The binder covered a patch on an SMI1/KNR4 family protein from Actinomycetes, running along the target helices that carry Trp94, Met95, Trp98 and Cys110, past Tyr121, to the loop around Pro159. Every statement here about binding comes from predicted structures, and nothing was measured.

Target sequence: MVDEGELRRIWSGPSADERAFLVRVVFEAEDPEAVLAVARKTLAAVLGRVESWPEDDDVWTEVVPAEFIERCASEDLEPGEGAGLDASEENARWMAWWRALTPEEKRAACEGPWRLSDWLYCFDPTADGGGNDRSWWWWDAGIEASGAGWIDVATTGWPFGTGSLYWLIEASGGRDPHS

Starting binder, 66 residues: MSSESLTDLEFKVRKFLKRIIKAYGNELSKETILKMLKDKFGDEFELLPPEFKKQIEEDIDIFAKR

Predicted complex (target, then binder):
Amino acid sequence: MVDEGELRRIWSGPSADERAFLVRVVFEAEDPEAVLAVARKTLAAVLGRVESWPEDDDVWTEVVPAEFIERCASEDLEPGEGAGLDASEENARWMAWWRALTPEEKRAACEGPWRLSDWLYCFDPTADGGGNDRSWWWWDAGIEASGAGWIDVATTGWPFGTGSLYWLIEASGGRDPHS
Amino acid sequence: MSSESLTDLEFKVRKFLKRIIKAYGNELSKETILKMLKDKFGDEFELLPPEFKKQIEEDIDIFAKR
């Protein structure tokens, strides 16, 4: 389901009648207006397709800003994924790889840039488990007098899925997003 | 449940866990992570072998807040 309020707020901010408990994410950038422009375009492109989610991944390269995509991790498979065996054997190889990792290596495997496909999955209404895994919704954005950029989001509460929000900012060119 | 079906379920559980860790970082309690797993997989989670569930809890301990 597309939240029509969210799409409008991306471009125009909240109306006077809208109320929510907000979390502010602050970020640094040489050009925070450029970061926000990319972030707005990226999220709007995704939300505009929630009611008819593309089956062909090539659509995303046409509608998501190139600057965002260029910062995403390559779509290369993790070890074991697509190992050329049947799906059960591929799954078993991935699991063997994961089990062999030390705790530090497991932490490292969960850090760093997102693959575009992994980030898009956060918004995919057709994903396993169906529907609404959203934990944050764009409310407003701006630039502080200090020059720091900010995005306000409505949330499901604390904690919420900050990772996809922080990646939206980082892949748009922002640094050190935090709330 | 066949060994292939069980292996696929185990894979799905581990991949889901990895995804929520990336999405939430170290901000979730162990109790919350376990609840998310149960909500996602339902009764199928209860069918998983005890050894697998122990391994999942050990992984959760790596990432859970605390």

The binder's first helix lay across this patch, while its last helix met the target near Lys106. Below, edited residues belong to the binder and their contact partners to the target.

## Positions 4, 19 and 24

This mutant combined glutamate 4 to glutamine, arginine 19 to phenylalanine and tyrosine 24 to glutamate. Glu4 had grazed Ser88, Arg19 had rested on Tyr121, and Tyr24 on Phe160 and Gly161. By the model, it was less likely to bind than the start. Gln4 hydrogen-bonded to Ser88 and Phe19 met Cys122, but Glu24 hardly reached its loop. Losing the aromatic packing may have hurt, though the edits were not separated.

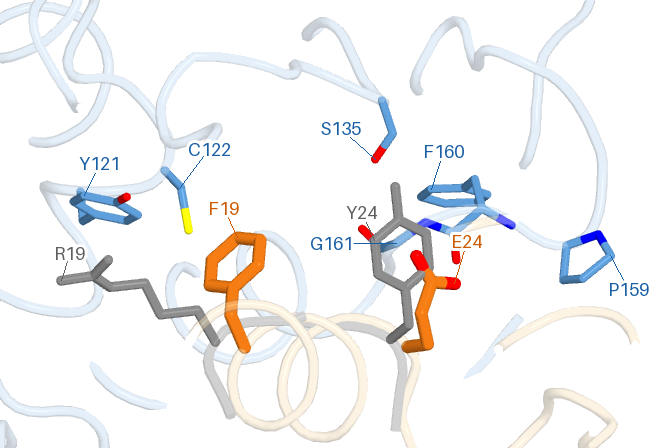
Tyrosine 24 to glutamate and arginine 19 to phenylalanine near Tyr121, Cys122 and Phe160, with old side chains gray, new ones orange and target residues blue. Only one of the repeated predictions is pictured each time, with dashes for its possible hydrogen bonds; the text follows the consensus of the predictions, so the two can differ.

## Position 62

Isoleucine 62, lying against Pro103 and Arg107, became proline. The predicted chance of binding fell. Pro62 kept only Pro103, and the binder's Phe63 lost Trp98 and Cys110. Proline lacks a backbone amide hydrogen and probably distorted the last helix.

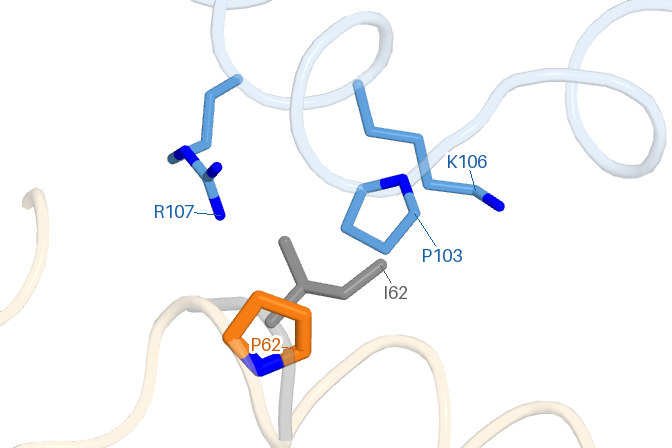
Isoleucine 62 to proline beside Pro103, Lys106 and Arg107.

## Position 22

The edit was lysine 22 to arginine. The lysine had touched Trp114 and hydrogen-bonded to the backbone of Glu111 and Gly112. The model rated this mutant more likely to bind, making it the best design so far. Arg22 retained Trp114 and the Gly112 bond while adding packing against Cys110 and Glu111. Its broad guanidinium group probably covered this loop more fully.

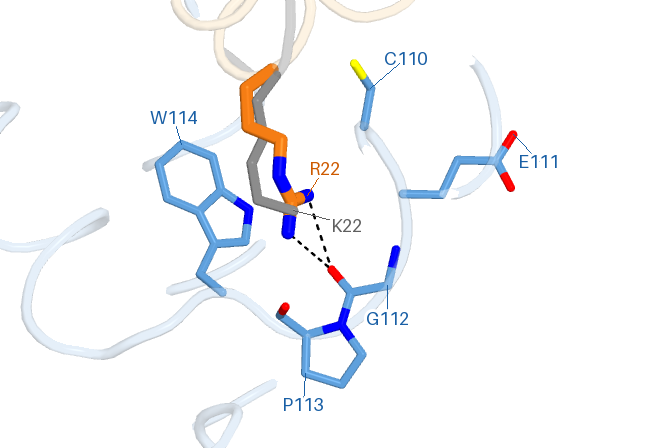
Lysine 22 to arginine among Cys110, Glu111, Gly112 and Trp114.

## Position 28

Leucine 28, a loop residue resting on Pro159, was changed to lysine. Binding became far less likely in the model, and the leucine stayed. Lys28 scarcely met Pro159, and the binder's Phe11, Lys15 and Lys18 all lost Trp94. A charge may have disrupted a hydrophobic contact that helped position the first helix.

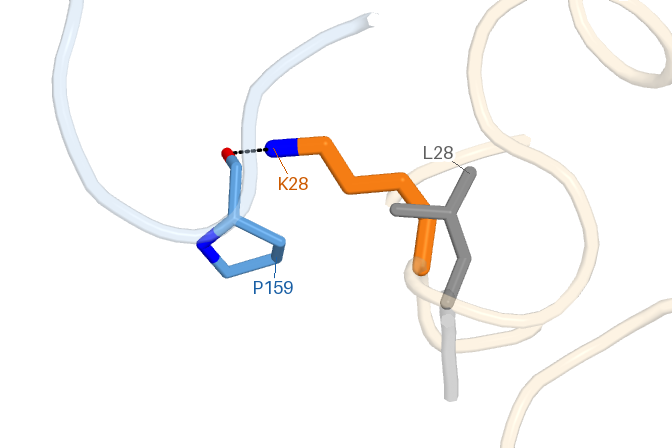
Leucine 28 to lysine next to Pro159.

## Position 4

Glutamate 4, which only brushed Ser88, became aspartate. The predicted chance of binding was essentially unchanged, and the edit was not kept. Asp4 was equally peripheral, so shortening the acid presumably mattered little.

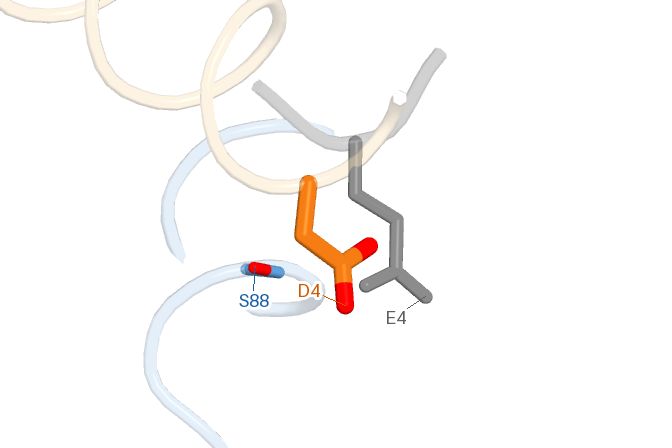
Glutamate 4 to aspartate near Ser88.

## Positions 10, 11 and 59

Glutamate 10 to asparagine, phenylalanine 11 to tyrosine and aspartate 59 to tyrosine came together. Glu10 had touched Met95, Phe11 had packed against Asn91, Trp94 and Met95, and Asp59 had a hydrogen bond to Trp98 and a salt bridge to Lys106. The model judged the mutant less likely to bind than the best design so far.

The pose shifted: Asn10 bonded to Asn91, Tyr11 merely skimmed Glu90, and Tyr59 lay against Trp94, Trp98 and Cys110. Either Phe11's lost packing or Asp59's lost polar bonds could have been responsible.

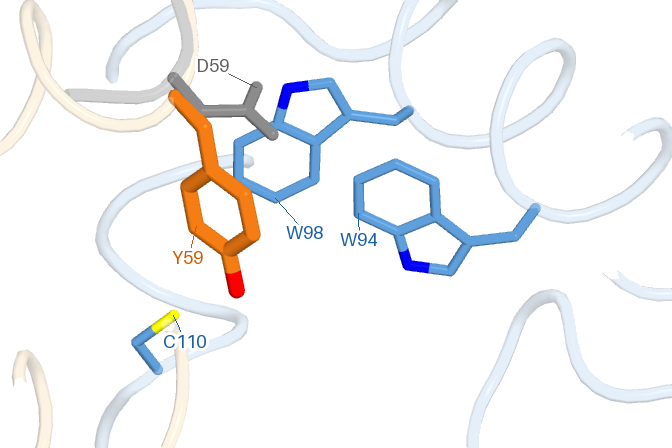
Aspartate 59 to tyrosine near Trp94, Trp98 and Cys110, with the old binder laid onto the new pose.

## Position 19

Arginine 19, resting on Tyr121, was changed to valine. Binding was modelled as about equally likely, so arginine remained. Val19 still reached Tyr121, suggesting that this contact needed no charge.

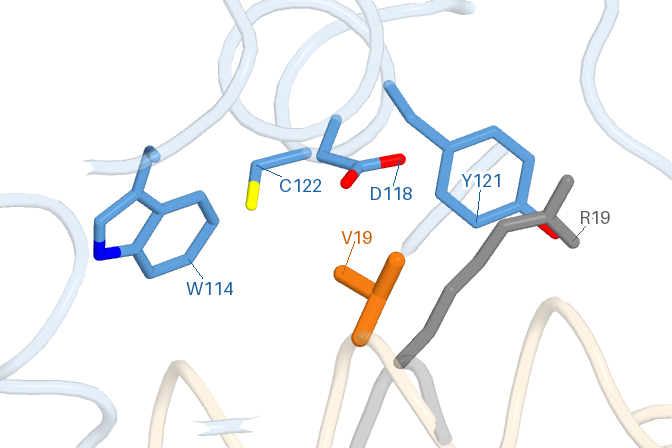
Arginine 19 to valine near Tyr121 and Cys122.

## Position 59

This time the edit was aspartate 59 to glutamate, at the residue bonded to Trp98 and Lys106. The model saw no real difference, and aspartate was retained. Glu59 lost the salt bridge but still touched Lys106 and hydrogen-bonded to Trp98, which was apparently enough.

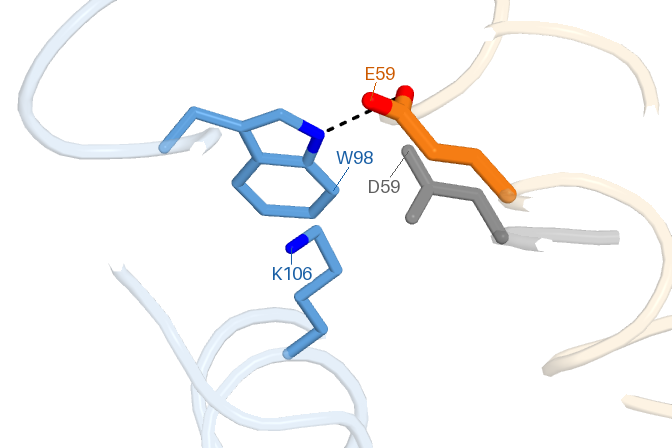
Aspartate 59 to glutamate beside Trp98 and Lys106.

## Position 63

Phenylalanine 63 sat among Trp98, Lys106, Arg107 and Cys110, and became tyrosine. This mutant was less likely to bind, by the model. Tyr63 gained a hydrogen bond to the Lys106 backbone but lost Trp98. Accommodating the hydroxyl may have moved the ring out of its preferred seat.

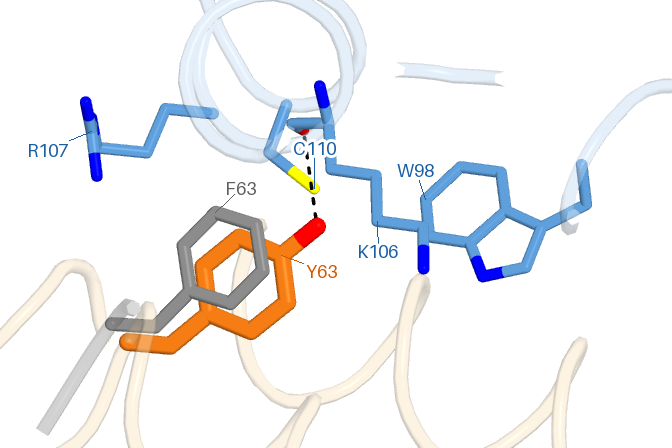
Phenylalanine 63 to tyrosine among Trp98, Lys106, Arg107 and Cys110.

## Position 22 again

Next came arginine 22 to alanine. The arginine had packed against Cys110, Glu111 and Trp114 and bonded to the Gly112 backbone. The model put the likelihood of binding below that of the best design so far. Ala22 reached only Trp114, a methyl group probably being too small to cover the loop.

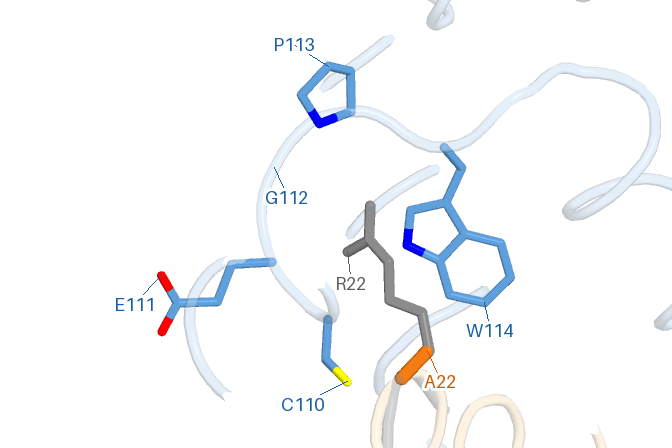
Arginine 22 to alanine beside Cys110, Gly112 and Trp114.

## Position 23

Alanine 23, whose backbone hydrogen-bonded to that of Thr162 and Gly163, became glutamate. Binding was now predicted to be more likely, and this became the best design so far. Glu23 preserved those bonds, packed against Cys122, Gly161 and Ser164, and hydrogen-bonded to both the backbone and side chain of Ser164. Its carboxylate probably satisfied donors that alanine could not reach, although several first-helix contacts with Trp94 disappeared.

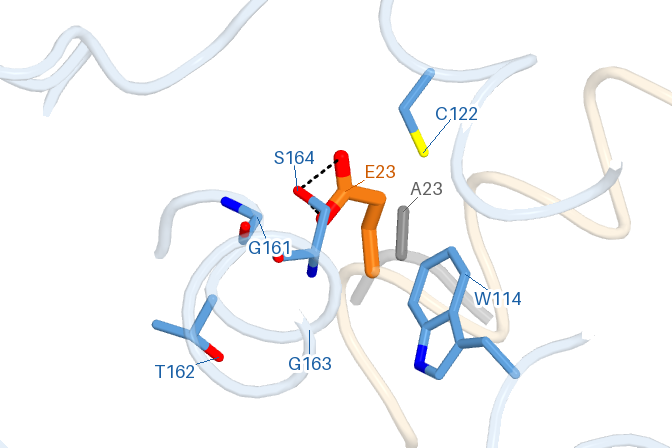
Alanine 23 to glutamate near Cys122, Thr162, Gly163 and Ser164.

## Position 19 again

Arginine 19 now touched Tyr121 and Cys122 and bonded to the Asp133 backbone. The edit turned it into glycine. The modelled chance of binding hardly moved, and arginine stayed. Gly19 made no lasting contact with the target, implying that the arginine had contributed little.

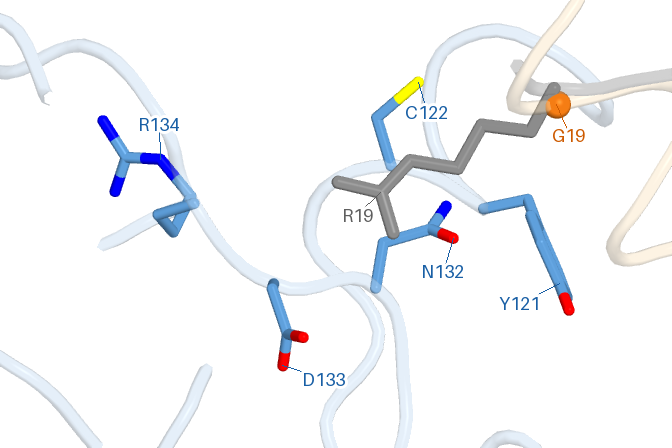
Arginine 19 to glycine near Tyr121, Cys122 and Asp133.

## Another side chain at 19

Arginine 19 to phenylalanine was tried alone, replacing the same contacts with Tyr121, Cys122 and Asp133. The mutant was about as likely to bind, by the model, and was not kept. Phe19 packed against all three without evident benefit. This tolerance cast more suspicion on Glu24 in the first mutant, though the background differed.

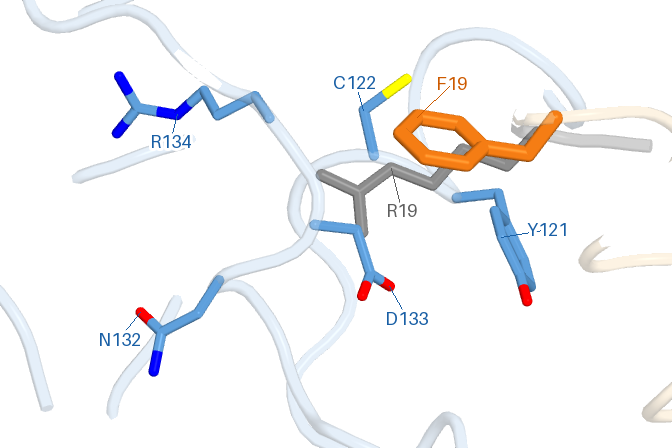
Arginine 19 to phenylalanine beside Tyr121, Cys122 and Asp133.

## Position 18

Lysine 18 had salt bridges to Glu78 and Asp118 but sat near the like-charged Arg115. It became leucine. Predicted binding stayed level, so lysine remained. Leu18 packed against Trp94 and Trp98 instead, and this hydrophobic contact may have offset the lost salt bridges.

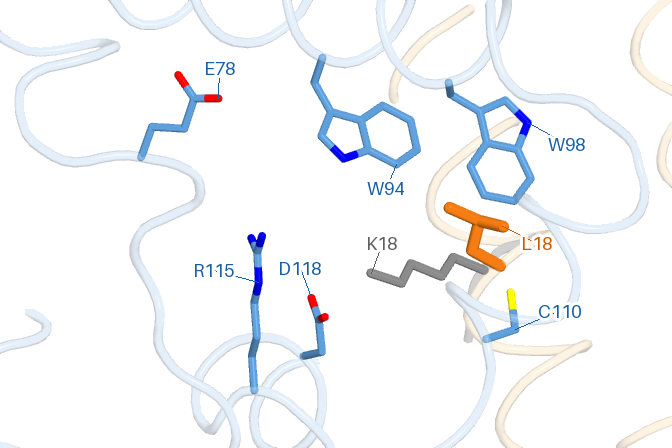
Lysine 18 to leucine among Glu78, Trp94, Trp98 and Asp118.

## Positions 10, 16 and 19

This mutant carried glutamate 10 to glutamine, phenylalanine 16 to tyrosine and arginine 19 to lysine. Glu10 had bonded to Asn91, Phe16 had skimmed Tyr121 and Asp128, and Arg19 had met Tyr121, Cys122 and Asp133. The model found it more likely to bind, and all three edits entered the best design so far.

Gln10 kept the Asn91 bond, Tyr16 grazed Tyr121 and Asn132, and Lys19 packed against Tyr121, Cys122 and Asn132. The binder's Lys40 exchanged a salt bridge to Asp133 for a hydrogen bond to Asn132. These modest changes did not clearly explain the gain or single out an edit.

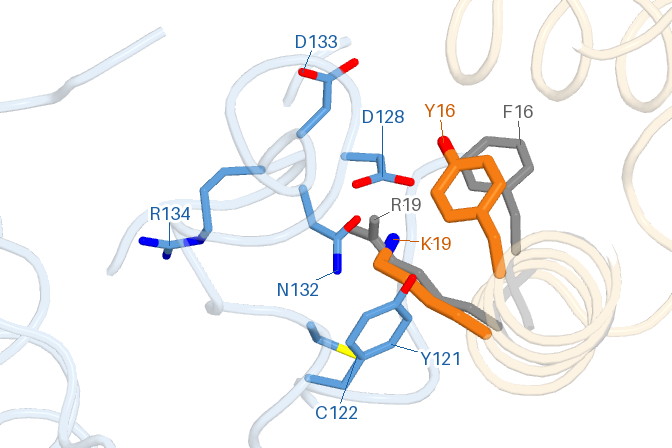
Arginine 19 to lysine and phenylalanine 16 to tyrosine near Tyr121, Cys122 and Asn132.

## Position 22 revisited

Arginine 22, by now bonded to the backbone of Cys110 and Gly112 and lying against Glu111 and Trp114, became leucine. The model's verdict was much the same, and arginine was retained. Leu22 gave up the hydrogen bonds but packed against Cys110, Trp114 and Asp118. Together with the lysine and alanine results, this suggested that covering the site mattered more than charge.

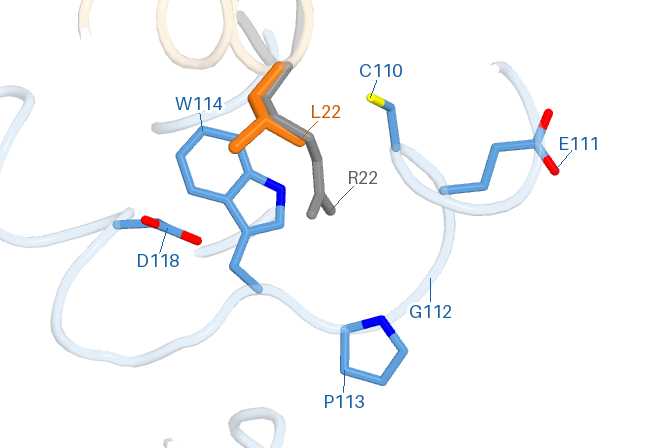
Arginine 22 to leucine among Cys110, Trp114 and Asp118.

## Position 16

Tyrosine 16, in glancing contact with Tyr121 and Asn132, was changed to valine. Binding looked neither more nor less likely in the model, and tyrosine stayed. Val16 just brushed Tyr121, and the binder's Lys40 lost its Asn132 bond, so neither that bond nor the ring seemed essential.

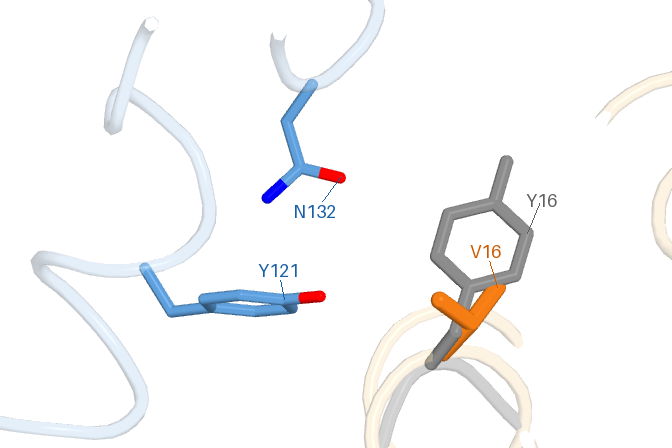
Tyrosine 16 to valine near Tyr121 and Asn132.

## Position 51

Glutamate 51, salt-bridged to Arg99, became aspartate. The predicted likelihood of binding held steady, and the edit was not adopted. Asp51 bonded to Arg99 through its own backbone instead, suggesting that the salt bridge was dispensable.

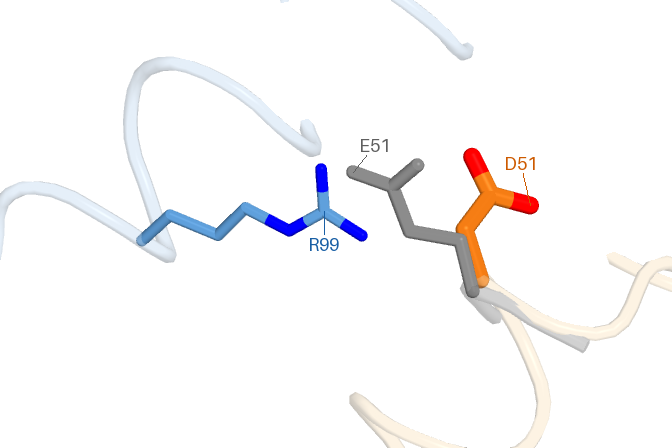
Glutamate 51 to aspartate beside Arg99.

## What the predictions favored

The best design overall carried lysine 22 to arginine, alanine 23 to glutamate, glutamate 10 to glutamine, phenylalanine 16 to tyrosine and arginine 19 to lysine. By the model, it was far more likely to bind than the start, with a confidently predicted interface.

Final binder: MSSESLTDLQFKVRKYLKKIIREYGNELSKETILKMLKDKFGDEFELLPPEFKKQIEEDIDIFAKR

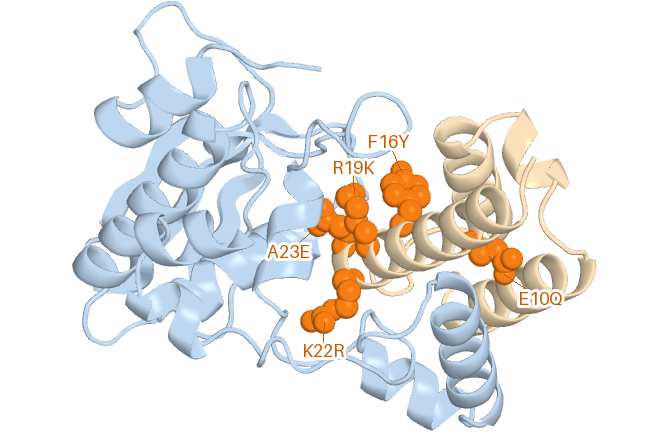
The final complex, with the target pale blue, the binder pale orange and side chains that differ from the start as orange spheres.

The clearest gains lay at the end of the binder's first helix. The predictions favored arginine or leucine at 22, covering the target's Cys110 and Trp114, and glutamate at 23, hydrogen-bonding to Ser164. Nearby, they favored leucine at 28 and, less certainly, tyrosine at 24, by the target's Pro159 loop.

On the binder's last helix, they favored Ile62 and Phe63 against the target's Pro103 to Cys110 stretch, and accepted either acid at 59, facing Trp98 and Lys106. Binder positions 4, 16, 18, 19 and 51 tolerated the single edits tried, even when salt bridges were lost.

The changes to avoid, by the model, were lysine at 28 above all, then alanine at 22, proline at 62 and tyrosine at 63. Glutamate at 24 and tyrosine at 11 or 59 remained suspect, having appeared only alongside other edits.